# A minibinder against peptide deformylase, swap by swap

Let's begin with the surface the binder covers. On peptide deformylase from Shouchella clausii, it spans exposed stretches of backbone, loops rich in glutamate, and helices that mix polar and nonpolar side chains.

The target sequence: MITMDDIVREGNPILRKVAEPVELPLTDEDKQTLVDMLEFIKNSQDPEIAEKYGLRPGVGLAAPQIGISKRLFAIHATDENGNLYSMGIANPKVVSHSVETNELENGEGCLSVDRDVPGLVPRRARLTITGVDHEGNDVRMRLRGYIAIVFQHELDHLDGIMFYDRIEGLEDPFKKPLPGFAL

Our starting binder, 76 residues long: MKRFRGEKFIDFFDENGKDLPGIHAFYRADGRVRLAFYGSGIIVIISADEYKELLELLEKIDADPRYKVKIHTPAL

This is the structural model for those sequences.
């Protein structure tokens, strides 16, 4: 069971690495990592479990945040139309994206960041991604709105990008803006 | 540029700290708020103004020492 003690915090160099693709078909170990990350997110949203174990509520978790530099992340979130996205994904790849951007009102938060960081985070309004889910099935998804924001937050973790790197004009003593900020 | 408000988790506890069924709240694309009641599974859609009134009521409930209310914005 993943706990808050397993969550790597800002300042740890693993959060700034580019994570490595995993081999396909997925190994049992990588499937289990995805399942464990998905279960953590679900547990963080369960009021009884979260209170018992002191879990901070979240909707996404990337493998680098638990000390694993692999291109794996999990999401458990409901979009603005009531659709639940509950999955782990390996080797996610953005096939296309909109020019248009949108953002989460009042900024973003991260399980690896123990402080409030104000600022709006521009995200692509729509994207198409491919990957392999936690059961080993190929997936291709067209994402927009809130869920697209969540997916992009997790995708950035796989490239060593923190959400506050994308906040224009914000100085971060722990991170410099990366060259990929512009389209 | 469109802005989204995302999800909120509203947790209730009794005077002994025992967990009570909560509410999953989410701002919809049309500006209304979807409330999903844990336990019953009932889903209700209310206006943004009605949700503001609910939040004010929750503050009063949290001020009563017999209850505790926590409202969480999840990390991404």
């Amino acid at each position: 069971m993943i706990t808050m003690d397993d969550i790597v915090r800002e300042g740890n160099p693993i959060l700034r690495k580019v994570a490595e693709p995993v081999e396909l078909p997925l190994t049992d170990e990588d499937k289990q990592t995805l399942v464990d990350m998905l279960e953590f997110i679900k547990n963080s949203q369960d009021p009884e479990i979260a209170e018992k174990y002191g879990l901070r509520p979240g909707v996404g978790l990337a493998a680098p945040q638990i000390g694993i530099s692999k291109r794996l992340f999990a999401i458990h979130a409901t979009d603005e139309n009531g659709n639940l996205y509950s999955m782990g994904i390996a080797n996610p790849k953005v096939v296309s994206h909109s020019v248009e951007t949108n953002e989460l009102e009042n900024g973003e938060g991260c399980l690896s960041v123990d402080r409030d960081v104000p600022g709006l985070v521009p995200r692509r309004a729509r994207l198409t991604i491919t990957g392999v889910d936690h059961e080993g099935n190929d997936v291709r998804m067209r994402l927009r709105g809130y869920i697209a924001i969540v997916f992009q937050h997790e995708l950035d973790h796989l490239d060593g990008i923190m959400f506050y790197d994308r906040i224009e004009g914000l100085e971060d003593p722990f991170k410099k803006p990366l060259p990929g900020f512009a389209l | 540029m469109k802005r989204f408000r995302g999800e909120k988790f509203i947790d209730f506890f009794d005077e002994n700290g025992k967990d009570l069924p909560g509410i999953h709240a989410f701002y919809r694309a049309d500006g209304r708020v979807r409330l999903a009641f844990y336990g019953s599974g009932i889903i209700v859609i209310i206006s943004a103004d009605e949700y503001k009134e609910l939040l004010e009521l929750l503050e009063k409930i949290d001020a009563d020492p017999r209850y505790k209310v926590k409202i969480h914005t999840p990390a991404l």

The binder's N-terminal loop runs along target residues Asn102 to Glu105, while its C-terminal tail lies between the target loops bearing Pro57 and Gly109. Its strands face the target around Pro47 and Thr78.

Every structure and every effect on binding here is computed by a predictive model, and none is measured. Swaps are always in the binder, and we compare each variant with the parent, the best design so far.

## 1. F4L

With F4L, predicted affinity is about unchanged. In the binder's N-terminal loop, Phe4 rests against the target's Glu80, Asn102, Gly145 and Tyr146. Leucine touches Gly145 and Ile149, and keeps the backbone hydrogen bonds to target Glu103 and Glu105. The ring seems dispensable, but without a gain the parent stays.

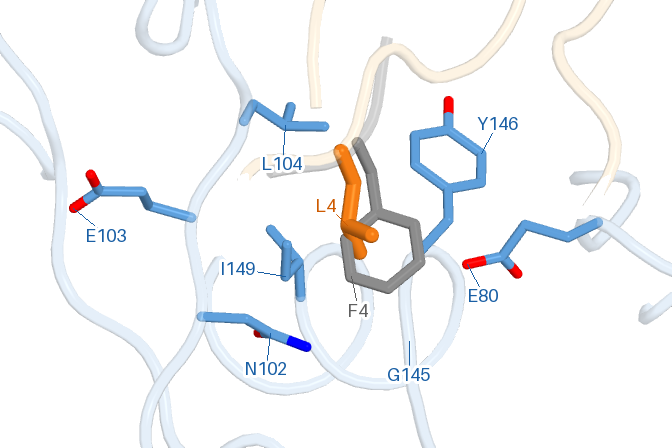
F4L near target Gly145, Tyr146 and Ile149, with the old side chain gray, the new one orange and target residues blue. In every panel, a dashed line is a polar contact in that particular model; the description keeps to bonds found in a majority of the models.

## 2. F4W

Going larger with F4W also makes little predicted difference. Tryptophan keeps phenylalanine's contacts and adds the target's Arg144. Since leucine, phenylalanine and tryptophan all serve, their shared backbone bonds may matter more than size.

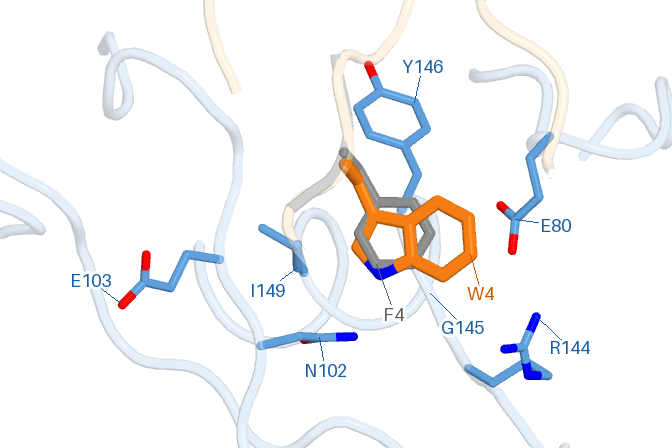
F4W among target Glu80, Asn102, Arg144 and Tyr146.

## 3. A29H

The A29H variant is about as likely to bind as the parent, by the model. This loop alanine only grazes the target's Glu80 and Asn81. Histidine forms a hydrogen bond to Asn81, which perhaps merely replaces one to water.

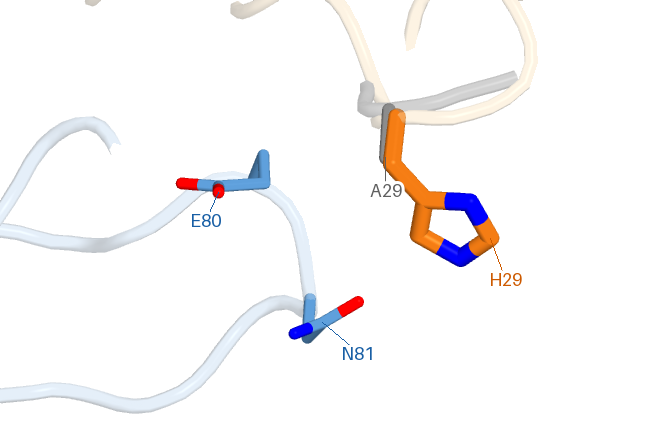
A29H beside target Glu80 and Asn81.

## 4. F26M

F26M leaves predicted affinity roughly level. From the binder's second strand, Phe26 leans on target Thr78 and Asp79. Flexible methionine meets Asp79, Glu80 and Tyr146 instead, and binder Ala29 gains a backbone hydrogen bond to Glu80. It looks like an even trade.

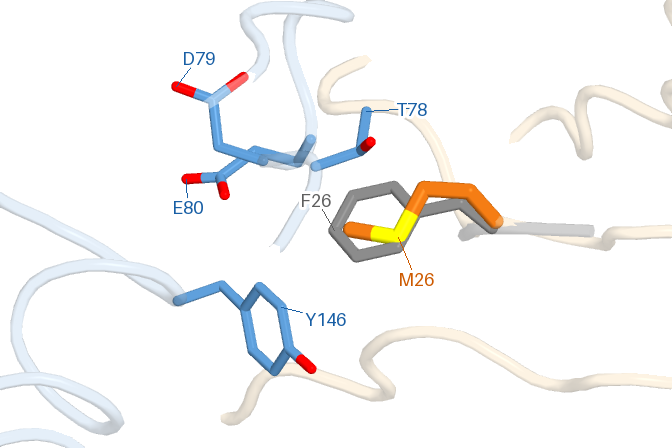
F26M with target Thr78, Asp79, Glu80 and Tyr146.

## 5. R3H, F9L and F26N

Together, R3H, F9L and F26N give a far poorer predicted binder. In the parent, loop residue Arg3 forms a salt bridge with target Glu103, while strand residues Phe9 and Phe26 cover target Gln45 and Thr78, respectively. The model cannot place the variant reliably, so we have no new contacts to read and cannot blame any one swap.

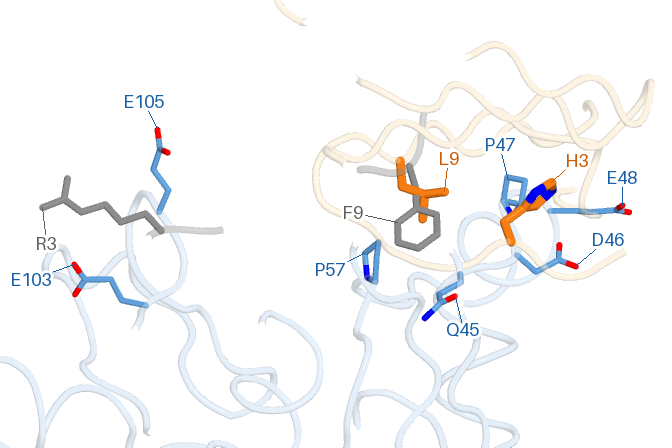
R3H and F9L, with the variant laid onto the parent's pose, near target Gln45, Pro47 and Glu103.

## 6. E7I

Predicted affinity falls with E7I. On the binder's first strand, Glu7 hydrogen-bonds to the target's Tyr146 and to the backbone of its Thr78. Isoleucine still touches Tyr146, but its hydrocarbon side chain cannot make those bonds, which probably explains the loss.

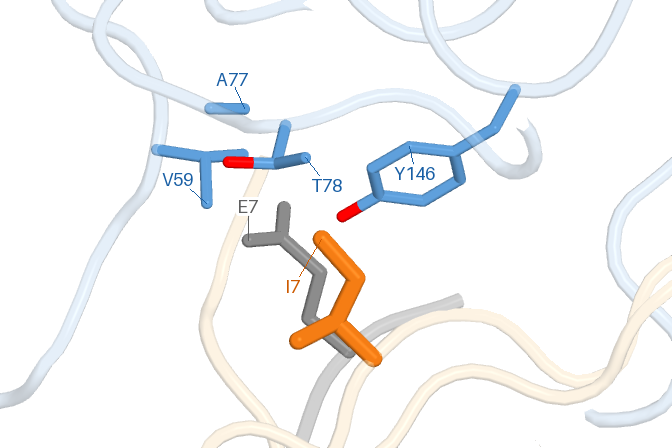
E7I facing target Val59, Thr78 and Tyr146.

## 7. A29M, A75Q and L76V

Combine A29M, A75Q and L76V, and the design is less likely to bind, by the model. The binder's Met29 settles against target Glu80. In the tail, Gln75 keeps alanine's backbone bonds and adds hydrogen bonds to target Arg56 and Cys110.

Next door, Val76 touches target Val150 and still holds Gly109 and His153, but lacks leucine's contacts with Leu104 and Glu108 and its backbone bond to Gly60. Shortening this side chain may outweigh the additions, though we cannot separate the swaps.

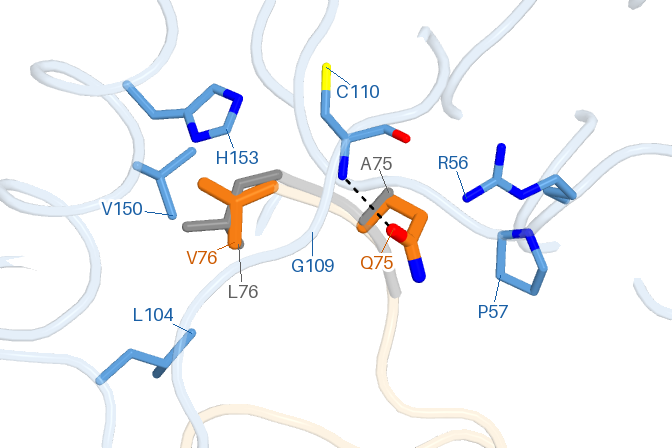
A75Q and L76V among target Arg56, Leu104, Cys110, Val150 and His153.

## 8. D11W

D11W makes a far better predicted binder and becomes the parent. On the binder's first strand, Asp11 touches only target Pro47. Tryptophan spreads across Gln45, Asp46, Pro47, Ala50 and Pro57. Elsewhere, binder His24 meets target Thr78, and binder Ala29 gains a backbone bond to target Glu80.

Why might this help? A broad aromatic ring packs well against proline and alanine, and the swap also removes a negative charge from an acidic neighbourhood.

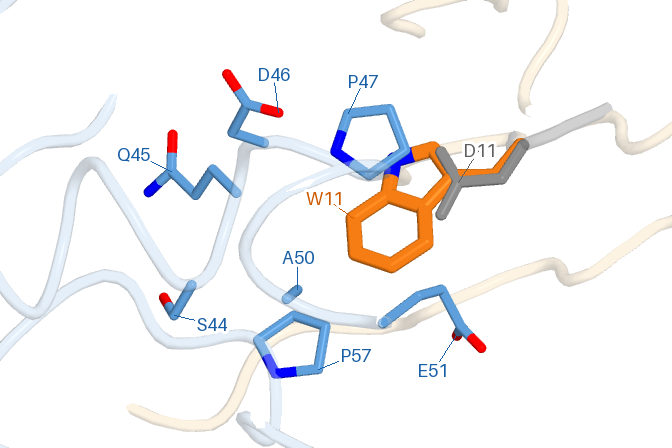
D11W with target Gln45, Asp46, Pro47, Ala50 and Pro57.

## 9. D19P

With D19P, predicted affinity hardly moves. The binder's loop residue Asp19 sits close to target Glu48, negative against negative. Proline removes that pairing and touches both Pro47 and Glu48, so the repulsion apparently costs little.

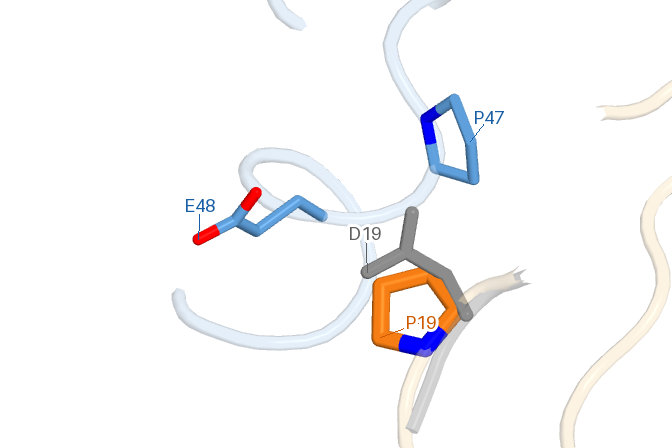
D19P beside target Pro47 and Glu48.

## 10. F13R

F13R sends predicted affinity sharply down. Phe13, on the binder's first strand, lies against target Glu51, and arginine keeps that contact while adding a salt bridge. But binder Glu7 loses its bond to the target's Thr78 backbone, and binder Trp11 loses target Asp46. The interface may have shifted, at a cost the new charge pair cannot repay.

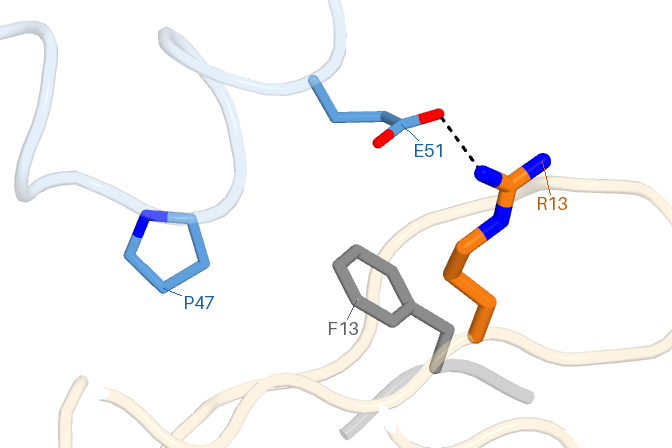
F13R near target Pro47 and Glu51.

## 11. F26V

Predicted affinity rises with F26V, and we carry it forward. In this parent, Phe26 touches target Thr78, Glu80 and Gly82, whereas valine touches just Thr78. Contacts alone don't explain the gain. Valine's branched shape favors strands, which might distinguish it from methionine, although that swap has a different parent.

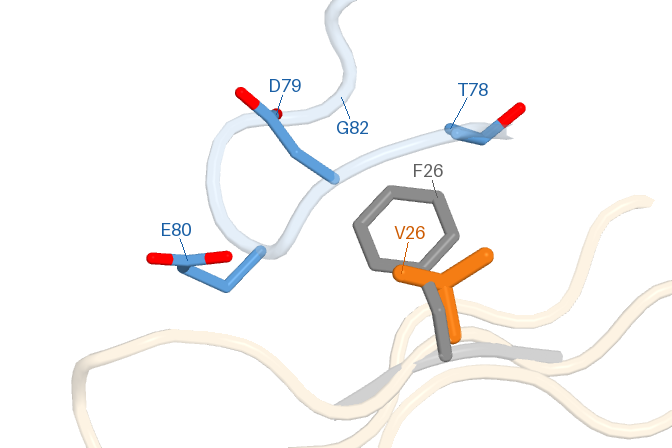
F26V with target Thr78, Asp79, Glu80 and Gly82.

## 12. M1G, Y27F and R28L

The variant with M1G, Y27F and R28L is more likely to bind, by the model, and takes over as parent. Binder Met1 rests on target Asn102 and Glu103, while glycine only brushes that loop. On the second strand, binder positions 27 and 28 scarcely reach the target before or after.

Nearby, binder Lys2 gains a backbone hydrogen bond to target Asn102, and binder Phe4 regains contact with target Tyr146, although binder Arg5 loses its salt bridge to target Glu105. The N-terminal loop may sit more comfortably, but the credit belongs to the group.

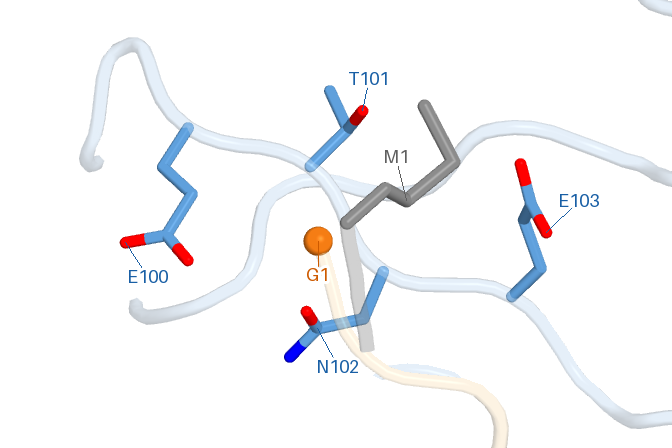
M1G beside target Glu100, Thr101, Asn102 and Glu103.

## 13. D19L

D19L is neither a better nor a poorer predicted binder. Leucine removes the like-charge pairing with target Glu48 and reaches Pro47, as does binder Tyr38. Meanwhile binder Trp11 slips off target Asp46, so small effects may cancel.

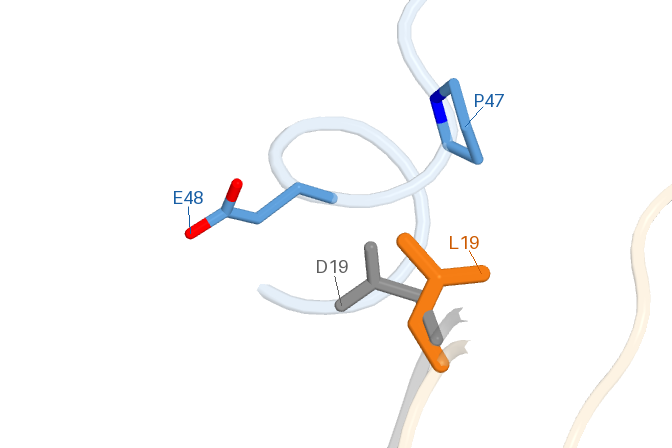
D19L near target Pro47 and Glu48.

## 14. D19F, A36S and K52Q

Predicted affinity holds steady with D19F, A36S and K52Q. Phenylalanine lies against target Glu48 without aspartate's charge, and binder Tyr38 again meets target Pro47. Binder positions 36, in a strand, and 52, in the helix, make no lasting target contact in either form. We keep the parent.

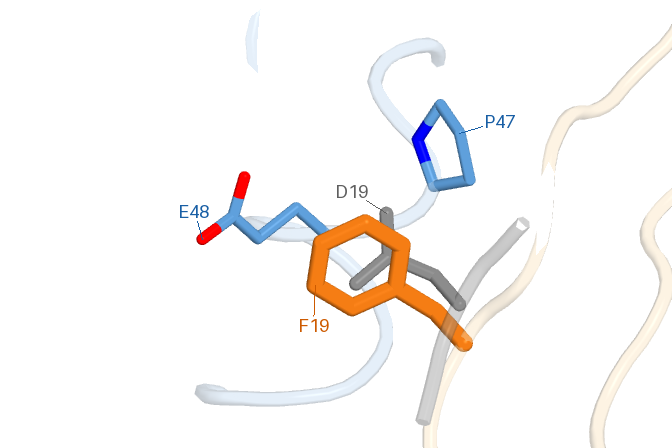
D19F with target Pro47 and Glu48.

## 15. R3M, R5H and P74D

R3M, R5H and P74D make the design far less likely to bind, by the model. Binder Met3 touches target Glu103, Glu105 and Leu120 but gives up arginine's salt bridge. Binder His5 hydrogen-bonds to Glu105, where arginine simply rests against it.

In the tail, Pro74 sits on target Gly58 and Val59, while aspartate finds no stable partner. Binder Trp11 also loses target Gln45 and Asp46. Losing either the charge pair or the rigid proline could hurt, and this variant cannot tell us which.

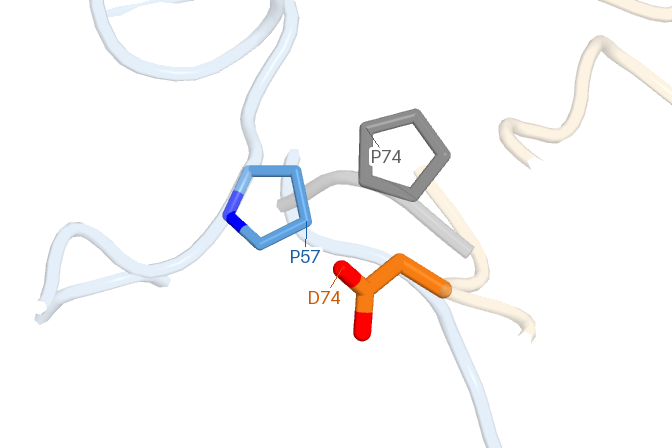
P74D near target Pro57, with the parent laid onto the variant's pose.

## What this target wants

The best design is variant 12, a far better predicted binder than the start. It carries M1G, D11W, F26V, Y27F and R28L, and its interface is modelled with confidence.

Its sequence: GKRFRGEKFIWFFDENGKDLPGIHAVFLADGRVRLAFYGSGIIVIISADEYKELLELLEKIDADPRYKVKIHTPAL

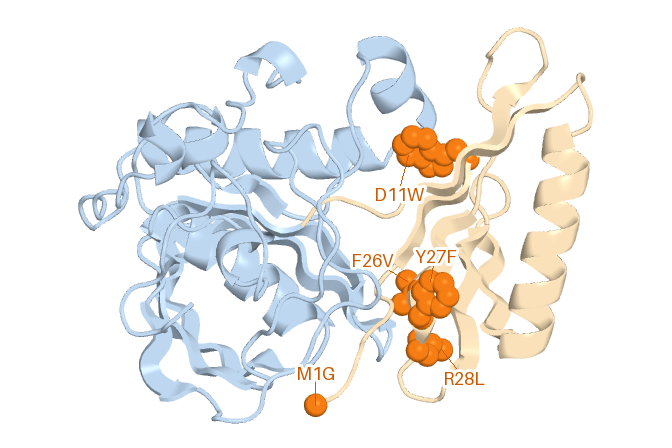
The final complex, with the target pale blue, the binder pale orange and side chains that differ from the start as orange spheres.

So what do the predictions favor? Both ends of the binder pair with target backbone, through residues 2 and 4 and residues 75 and 76. Between them, the clearest preferences are a broad aromatic at binder position 11, over target Pro47 and Pro57, and a hydrogen-bonding glutamate at 7, facing target Thr78 and Tyr146. Compact valine suits binder position 26, and phenylalanine is much preferred to arginine at 13.

Binder position 4 accepts hydrophobic side chains of several sizes, and 19 tolerates every replacement tried. Keeping the binder's Arg3, Pro74 and Leu76 looks prudent, though that evidence comes from combined swaps.

Finally, the predictions caution against replacing well-placed hydrogen bonds with hydrocarbon, and against adding a salt bridge at the expense of contacts elsewhere, however inviting this acidic surface looks.